# Side-chain replacements in a minibinder against an anti-sigma factor antagonist

The target was an anti-sigma factor antagonist from Thermomonosporaceae.

Target sequence: MEFSVEHTVTDDDIVSVTLAGALDVATAPRVRDLLIRLIDEGHHRLVLELSGVDFVDSIGLGVFVGVVHRLRPYDSSLAVAAPSPQARKVFEITQLVRVLPIYDTFDAATEAVRSGKATVGARG

Starting binder sequence: SRFFNLGDDDEFAEELIEIVEASRGEYEELEREYEETGDQDVLMYIRIFEGLMRFLRELVEEFERAKQ

Backbone model:
């Protein structure tokens, strides 16, 4: 099983980042570095598509917390889309659902970002 | 000022503290389940939980130091 991270920018300036494989100490730096670069380039409306992610440990969870923190100075939105049942359980038991807007499908996550329901920054 | 982000992060630091506090019940349930079953999947969730809580506490401590 190979890890991958890819991204695309939509017509309405939402960046979709698709992850596959395990998000752990070996792979988290690549994801963190990409997300920081996207944010620094001015992309503040992000969807993280996780349907291909079969494992997330505490290091991987830390990337998501760090990204939310990085987005807070901006008028920004972040949605997590389609986590596997195991990843969803991890988000729930750790209570990260309190700071991570999570949606069952990519379409729901994208609509939430588009409509402003997944706002994570500019709380001021 | 270039440092206003530290003041803006007080709300995020409080959210992280609330996550740590609110998660205590979930942690205790996982511990009970592992004690009763020996299920290694439950132990895996406990380890992930413990790792994240350690990370969040360290992050909150960094916020507190940056404010001094």
């Amino acid at each position: 099983m190979e890890f991958s991270v890819e991204h695309t920018v939509t017509d309405d300036d939402i960046v979709s980042v698709t992850l596959a494989g395990a998000l752990d100490v070996a792979t988290a730096p690549r994801v963190r570095d990409l997300l920081i670069r996207l944010i620094d380039e001015g992309h503040h409306r992000l969807v993280l598509e996780l349907s291909g992610v079969d494992f997330v440990d505490s290091i991987g969870l830390g990337v998501f917390v760090g990204v939310v923190h990085r987005l807070r100075p901006y008028d920004s939105s972040l949605a997590v889309a389609a986590p596997s049942p195991q990843a969803r359980k991890v988000f729930e038991i750790t209570q990260l659902v309190r700071v991570l807007p999570i949606y069952d499908t990519f379409d729901a996550a994208t609509e939430a970002v588009r409509s402003g329901k997944a706002t994570v920054g500019a709380r001021g | 000022s270039r440092f206003f982000n530290l003041g803006d992060d007080d709300e995020f630091a409080e959210e992280l503290i609330e996550i740590v506090e609110a998660s205590r019940g979930e942690y205790e349930e996982l511990e009970r389940e592992y004690e009763e079953t020996g299920d290694q999947d439950v132990l895996m969730y406990i380890r992930i939980f413990e790792g994240l809580m350690r990370f969040l506490r360290e992050l909150v401590e960094e916020f507190e130091r940056a404010k001094q």

All structures and binding effects described here were computed; none were measured.

## I48F

I48F, compared with the starting design, was predicted to reduce affinity sharply. Ile48, on binder helix 2, had rested against target Asp57 and Val90, and with phenylalanine the binder could not be placed reliably. The ring was probably too bulky for that spot. The starting design remained the incumbent.

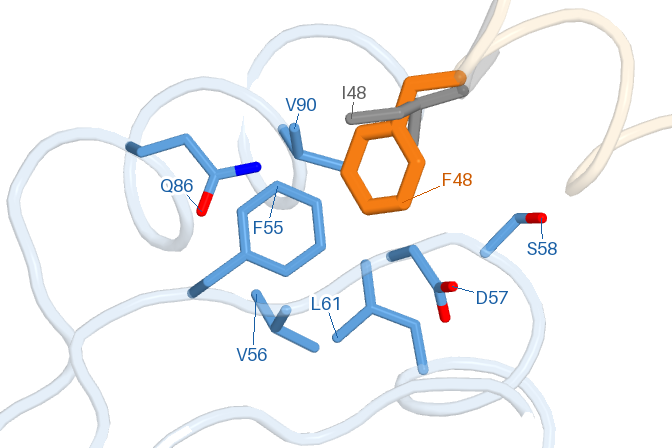
I48F near target Asp57 and Val90, with the old side chain gray, the new one orange and target residues blue. Here and below, any dashes link polar atoms that lie close in one sampled model; only those that persist from model to model count as bonds in the text.

## K67Q

When K67Q was introduced, modelled binding was essentially unchanged. Neither side chain at this end of helix 2 engaged the target consistently, and although binder Ala22 picked up target Gln95, the replacement was not kept.

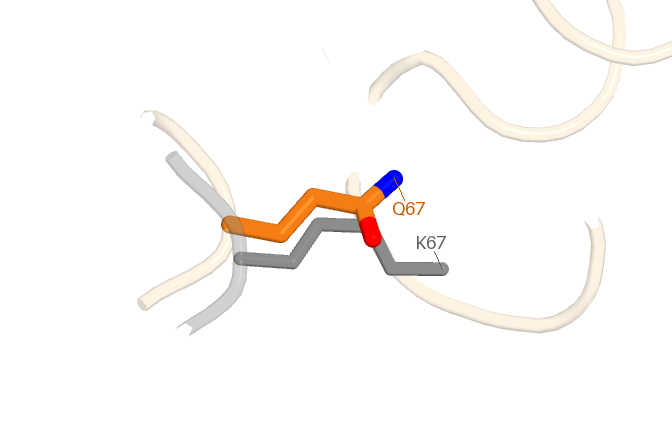
K67Q, with no target residue near enough to draw.

## F12Q

Our calculations indicated that F12Q strongly disfavored complex formation. Phe12, on binder helix 1, had lain across target Val65, Val68, His69 and Arg72, whereas glutamine gave no dependable pose. A polar amide presumably could not cover that patch as the ring had, and the incumbent stood.

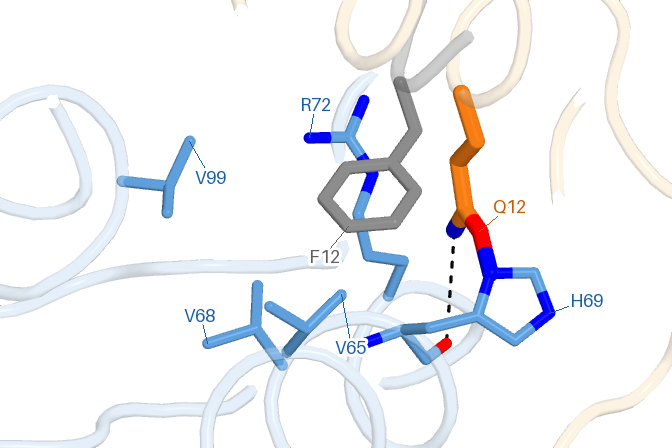
F12Q beside target Val65, Val68, His69 and Arg72.

## F3W, E26N and E31V

Together, F3W, E26N and E31V were predicted to enhance affinity greatly. Binder Phe3, in the N-terminal loop, had lacked a stable partner, but Trp3 spread over target Arg32, Ile36, Val63, Gly66, Val67 and Arg70. On helix 1, Glu26 had only grazed target Ile93 and Gln95, while Asn26 leaned on Ile93 and hydrogen-bonded to its backbone. Position 31 stayed out of the interface.

Binder Glu15, Ala22 and Ser23 also gained contacts. The broad indole and the hydrogen bond were both plausible contributors, though this design could not separate them. It became the incumbent.

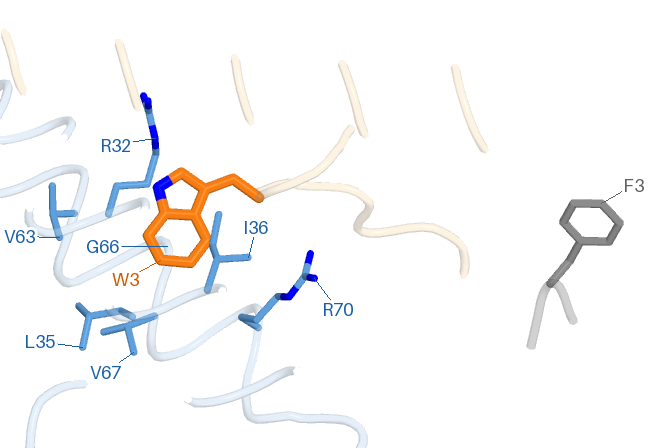
F3W among target Arg32, Ile36, Val63 and Gly66, with the old binder superposed on the new pose.

## F4L, F12I and M53Q

When F4L, F12I and M53Q were introduced, predicted binding was much weaker. Binder position 4 lost target Gly66, position 53 lost target Thr94, and Ile12 kept target His69 and Arg72 but not Val65 or Val68. New polar contacts formed in the loop, while the salt bridge from binder Asp9 to target Arg72 disappeared. Reduced nonpolar packing was a likely cause, and none of the replacements was kept.

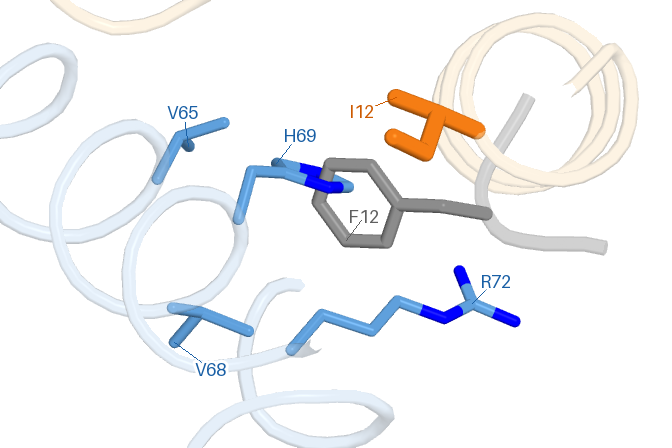
F12I facing target Val65, Val68, His69 and Arg72.

## I17A

The calculations indicated that I17A was neutral toward complex formation. Neither residue at this helix 1 position made lasting contact with the target, which probably explained the tolerance. The incumbent retained Ile17.

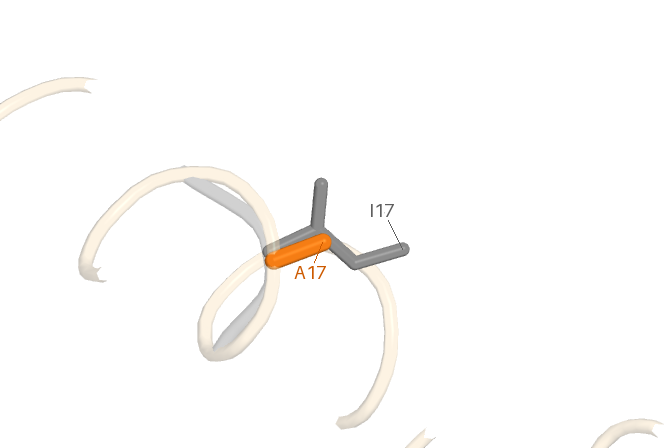
I17A, with no target residue within drawing range.

## N26S

N26S, compared with the incumbent, was predicted to reduce affinity. Binder Ser26 still touched target Ile93 but lost the backbone hydrogen bond, and binder Ser23 came away from target Thr94. Serine was probably too short to reach the backbone, which argued that Asn26 had contributed to the earlier gain. Asparagine stayed.

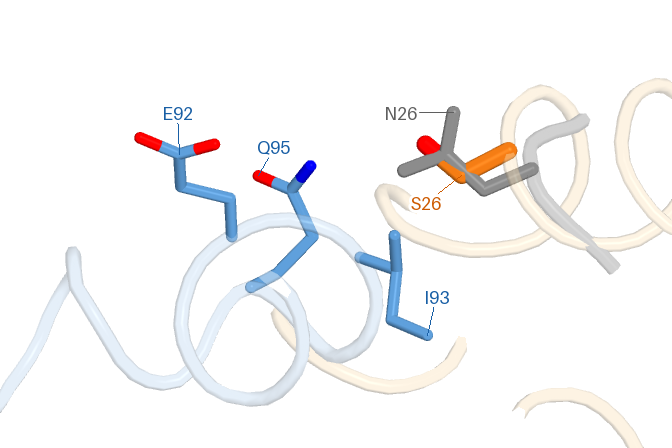
N26S next to target Glu92, Ile93 and Gln95.

## R2V, N5Y and F49L

With R2V, N5Y and F49L introduced, computed binding was about the same. Binder Val2 met target Arg32 and Ile36, and Tyr5 preserved the backbone hydrogen bond to target His69. Binder Leu49 held target Thr94 but gave up Ile93, which the phenylalanine had reached. Gains and losses may have cancelled, or each may have been small. The incumbent was unchanged.

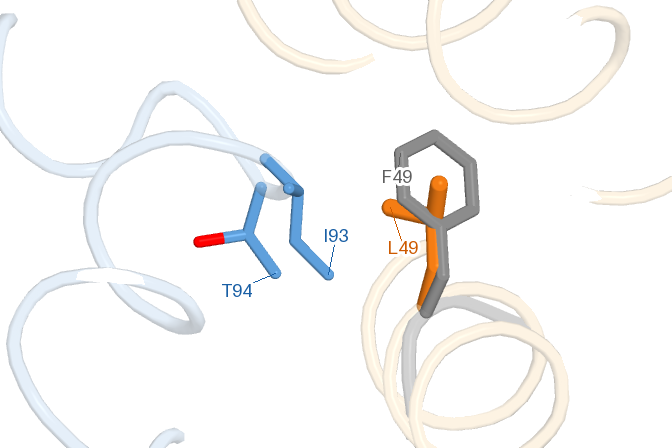
F49L against target Ile93 and Thr94.

## F12N, E15Y and M44E

Our calculations indicated that F12N, E15Y and M44E together heavily disfavored the complex. Binder Asn12 retained only target His69, and Glu44 merely brushed target Phe55, where methionine had packed. Binder Tyr15 traded target Val99 for His69 and Arg72, hydrogen-bonding to the histidine. That apparently could not offset placing polar groups over nonpolar surfaces, and the design was dropped.

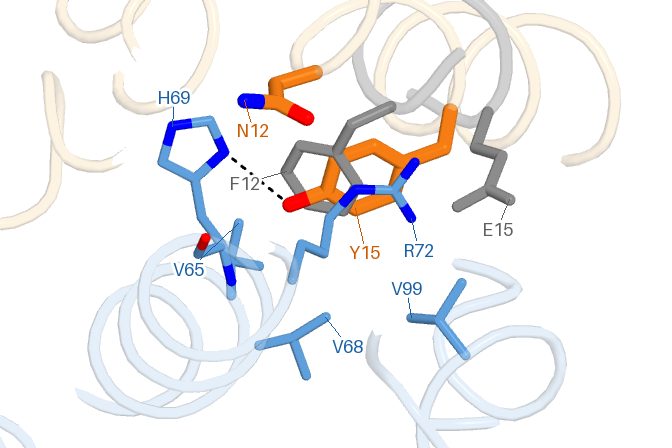
F12N and E15Y near target Val65, His69, Arg72 and Val99.

## Y45S

Y45S was predicted to lower affinity relative to the incumbent. Tyr45, on binder helix 2, had covered target Gln86, Lys89, Val90 and Ile93, but serine scarcely reached Lys89 and Ile93. Losing the ring probably left that surface exposed. Tyrosine was retained.

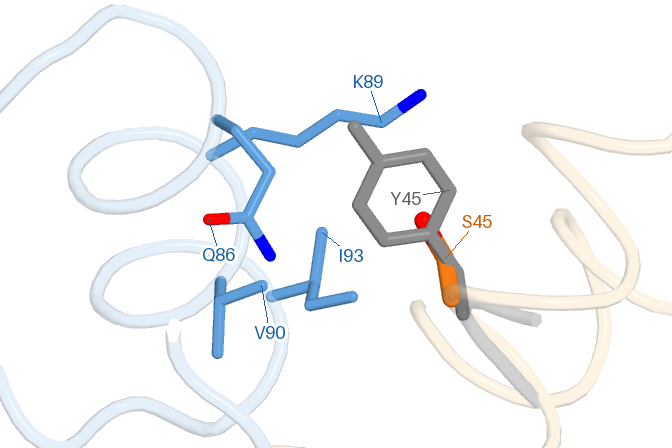
Y45S opposite target Gln86, Lys89, Val90 and Ile93.

## R2E

When R2E was introduced, predicted binding hardly moved. Both binder side chains only skimmed target Arg70, so charge seemed to matter little at this loop position. The replacement was not carried forward.

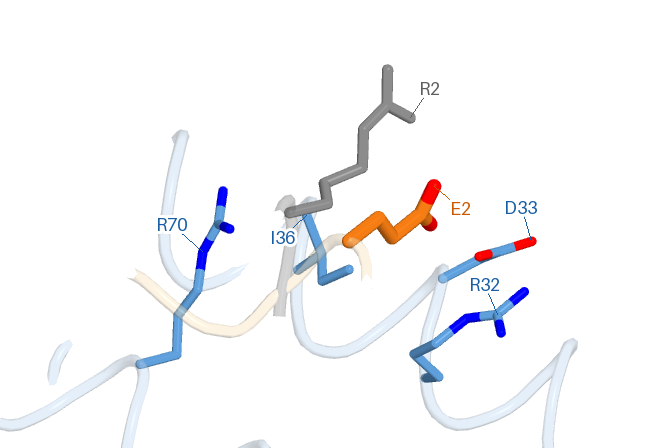
R2E near target Arg32, Asp33, Ile36 and Arg70.

## F12L

In our calculations, F12L strongly disfavored complex formation. Like isoleucine, binder Leu12 reached target His69 and Arg72 but missed Val65 and Val68, and binder Met44 and Met53 lost their contacts too. Since aliphatic and polar replacements alike had fared badly, the site appeared to need the size and flat face of the ring. Phe12 stayed.

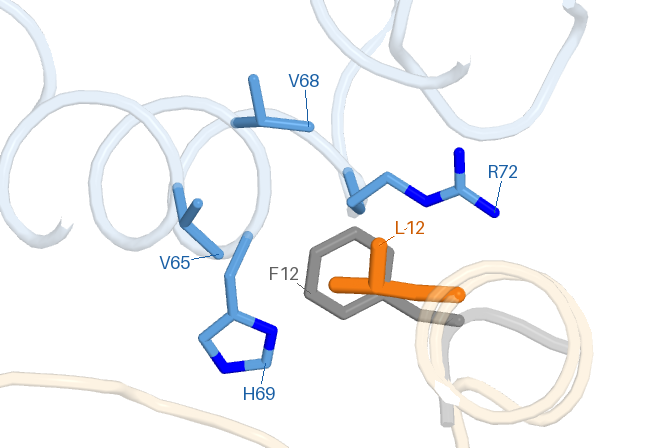
F12L beside target Val65, Val68, His69 and Arg72.

## I19L

I19L was predicted to preserve the incumbent's affinity. On binder helix 1, Leu19 kept target Gln95 and Val99 and exchanged Arg98 for Leu96. This site seemed indifferent to the branching of an equally sized nonpolar side chain. The incumbent stood.

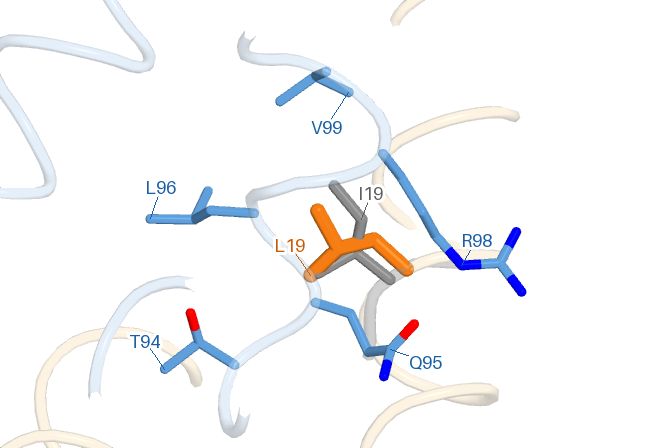
I19L among target Gln95, Leu96, Arg98 and Val99.

## N5S, I19L and L52K

When N5S, I19L and L52K were introduced, modelled binding was greatly weakened, and no reliable pose emerged. Binder Asn5 had made a backbone hydrogen bond to target His69, and binder Leu52 had nestled among target Leu61, Thr94 and Leu96. I19L alone had been neutral. Burying a lysine charge could explain the loss, but its effect was not separated from that of N5S. The design was discarded.

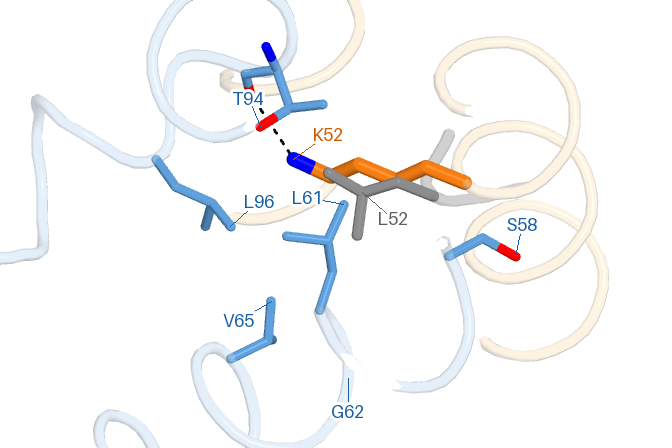
L52K facing target Leu61, Thr94 and Leu96.

## L56P

Our calculations indicated that L56P severely disfavored the complex. Binder Leu56 had touched target Val65, which proline no longer did, and binder Asn5 and Asp9 lost their bonds to target His69 and Arg72. Proline lacks a backbone amide hydrogen and may have distorted helix 2. Leucine was kept.

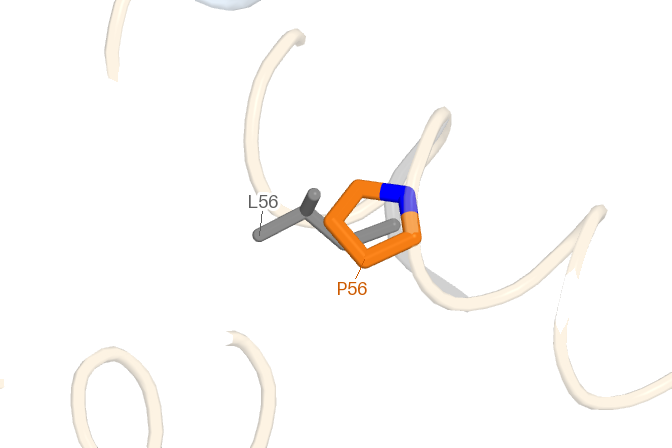
L56P, with the old binder superposed on the new pose and no target residue close enough to draw.

## D10A

D10A, compared with the incumbent, was predicted to enhance affinity. Neither residue engaged the target steadily, and some contacts elsewhere were lost, so the interface did not explain the gain. Alanine may have stabilized binder helix 1 or eased repulsion in its acidic first turn. This design became the incumbent.

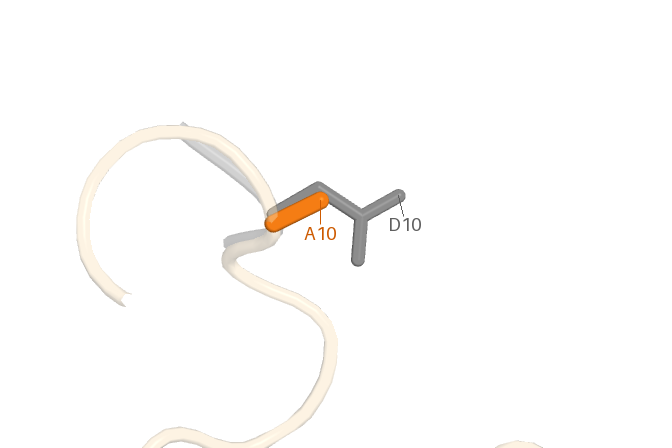
D10A, with no target residue near enough to show.

## F63Y

When F63Y was introduced, predicted binding improved. Neither ring, late in binder helix 2, held a persistent target contact in this comparison, leaving the gain unexplained. The replacement was kept.

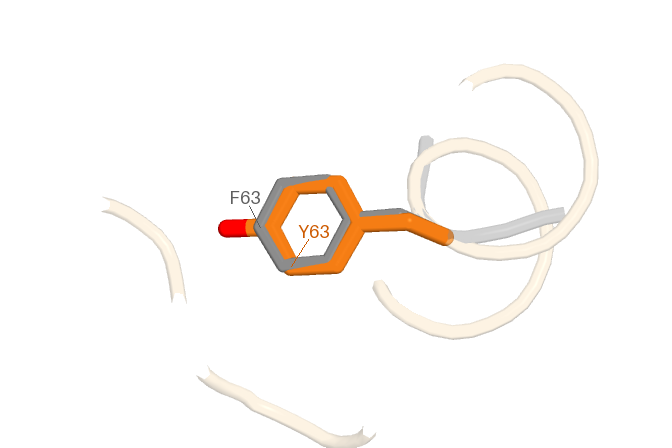
F63Y, with no target residue within drawing range.

## The design with F3W, D10A, E26N, E31V and F63Y

The best design overall carried these replacements, had a confidently modelled interface and was predicted to bind far better than the start.

Final binder sequence: SRWFNLGDDAEFAEELIEIVEASRGNYEELVREYEETGDQDVLMYIRIFEGLMRFLRELVEEYERAKQ

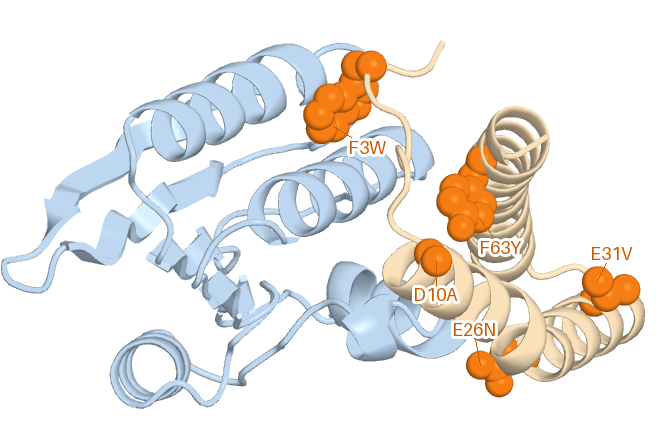
The whole final complex, with the target pale blue, the binder pale orange and side chains that differ from the start as orange spheres.

The predictions favored a largely nonpolar interface with aromatic anchors. Binder Phe12 over target Val65, Val68, His69 and Arg72 had the firmest support, and binder Tyr45 over target Val90 and Ile93 outperformed serine. Trp3 extended the interface to target Ile36 and Val63, although it was never tested alone. Aliphatic side chains suited binder positions 19, 48, 52 and 56, with isoleucine or leucine serving at 19.

Among polar contacts, the models favored binder Asn26 bonded to the backbone of target Ile93, and the best design kept salt bridges from binder Asp9 and Glu11 to target Arg72. Ala10 and Tyr63 were preferred without steady contact. The predictions argued against nonaromatic residues at binder position 12, serine at 26 or 45, a bulky ring at 48, proline at 56 and, less certainly, a charge at 52.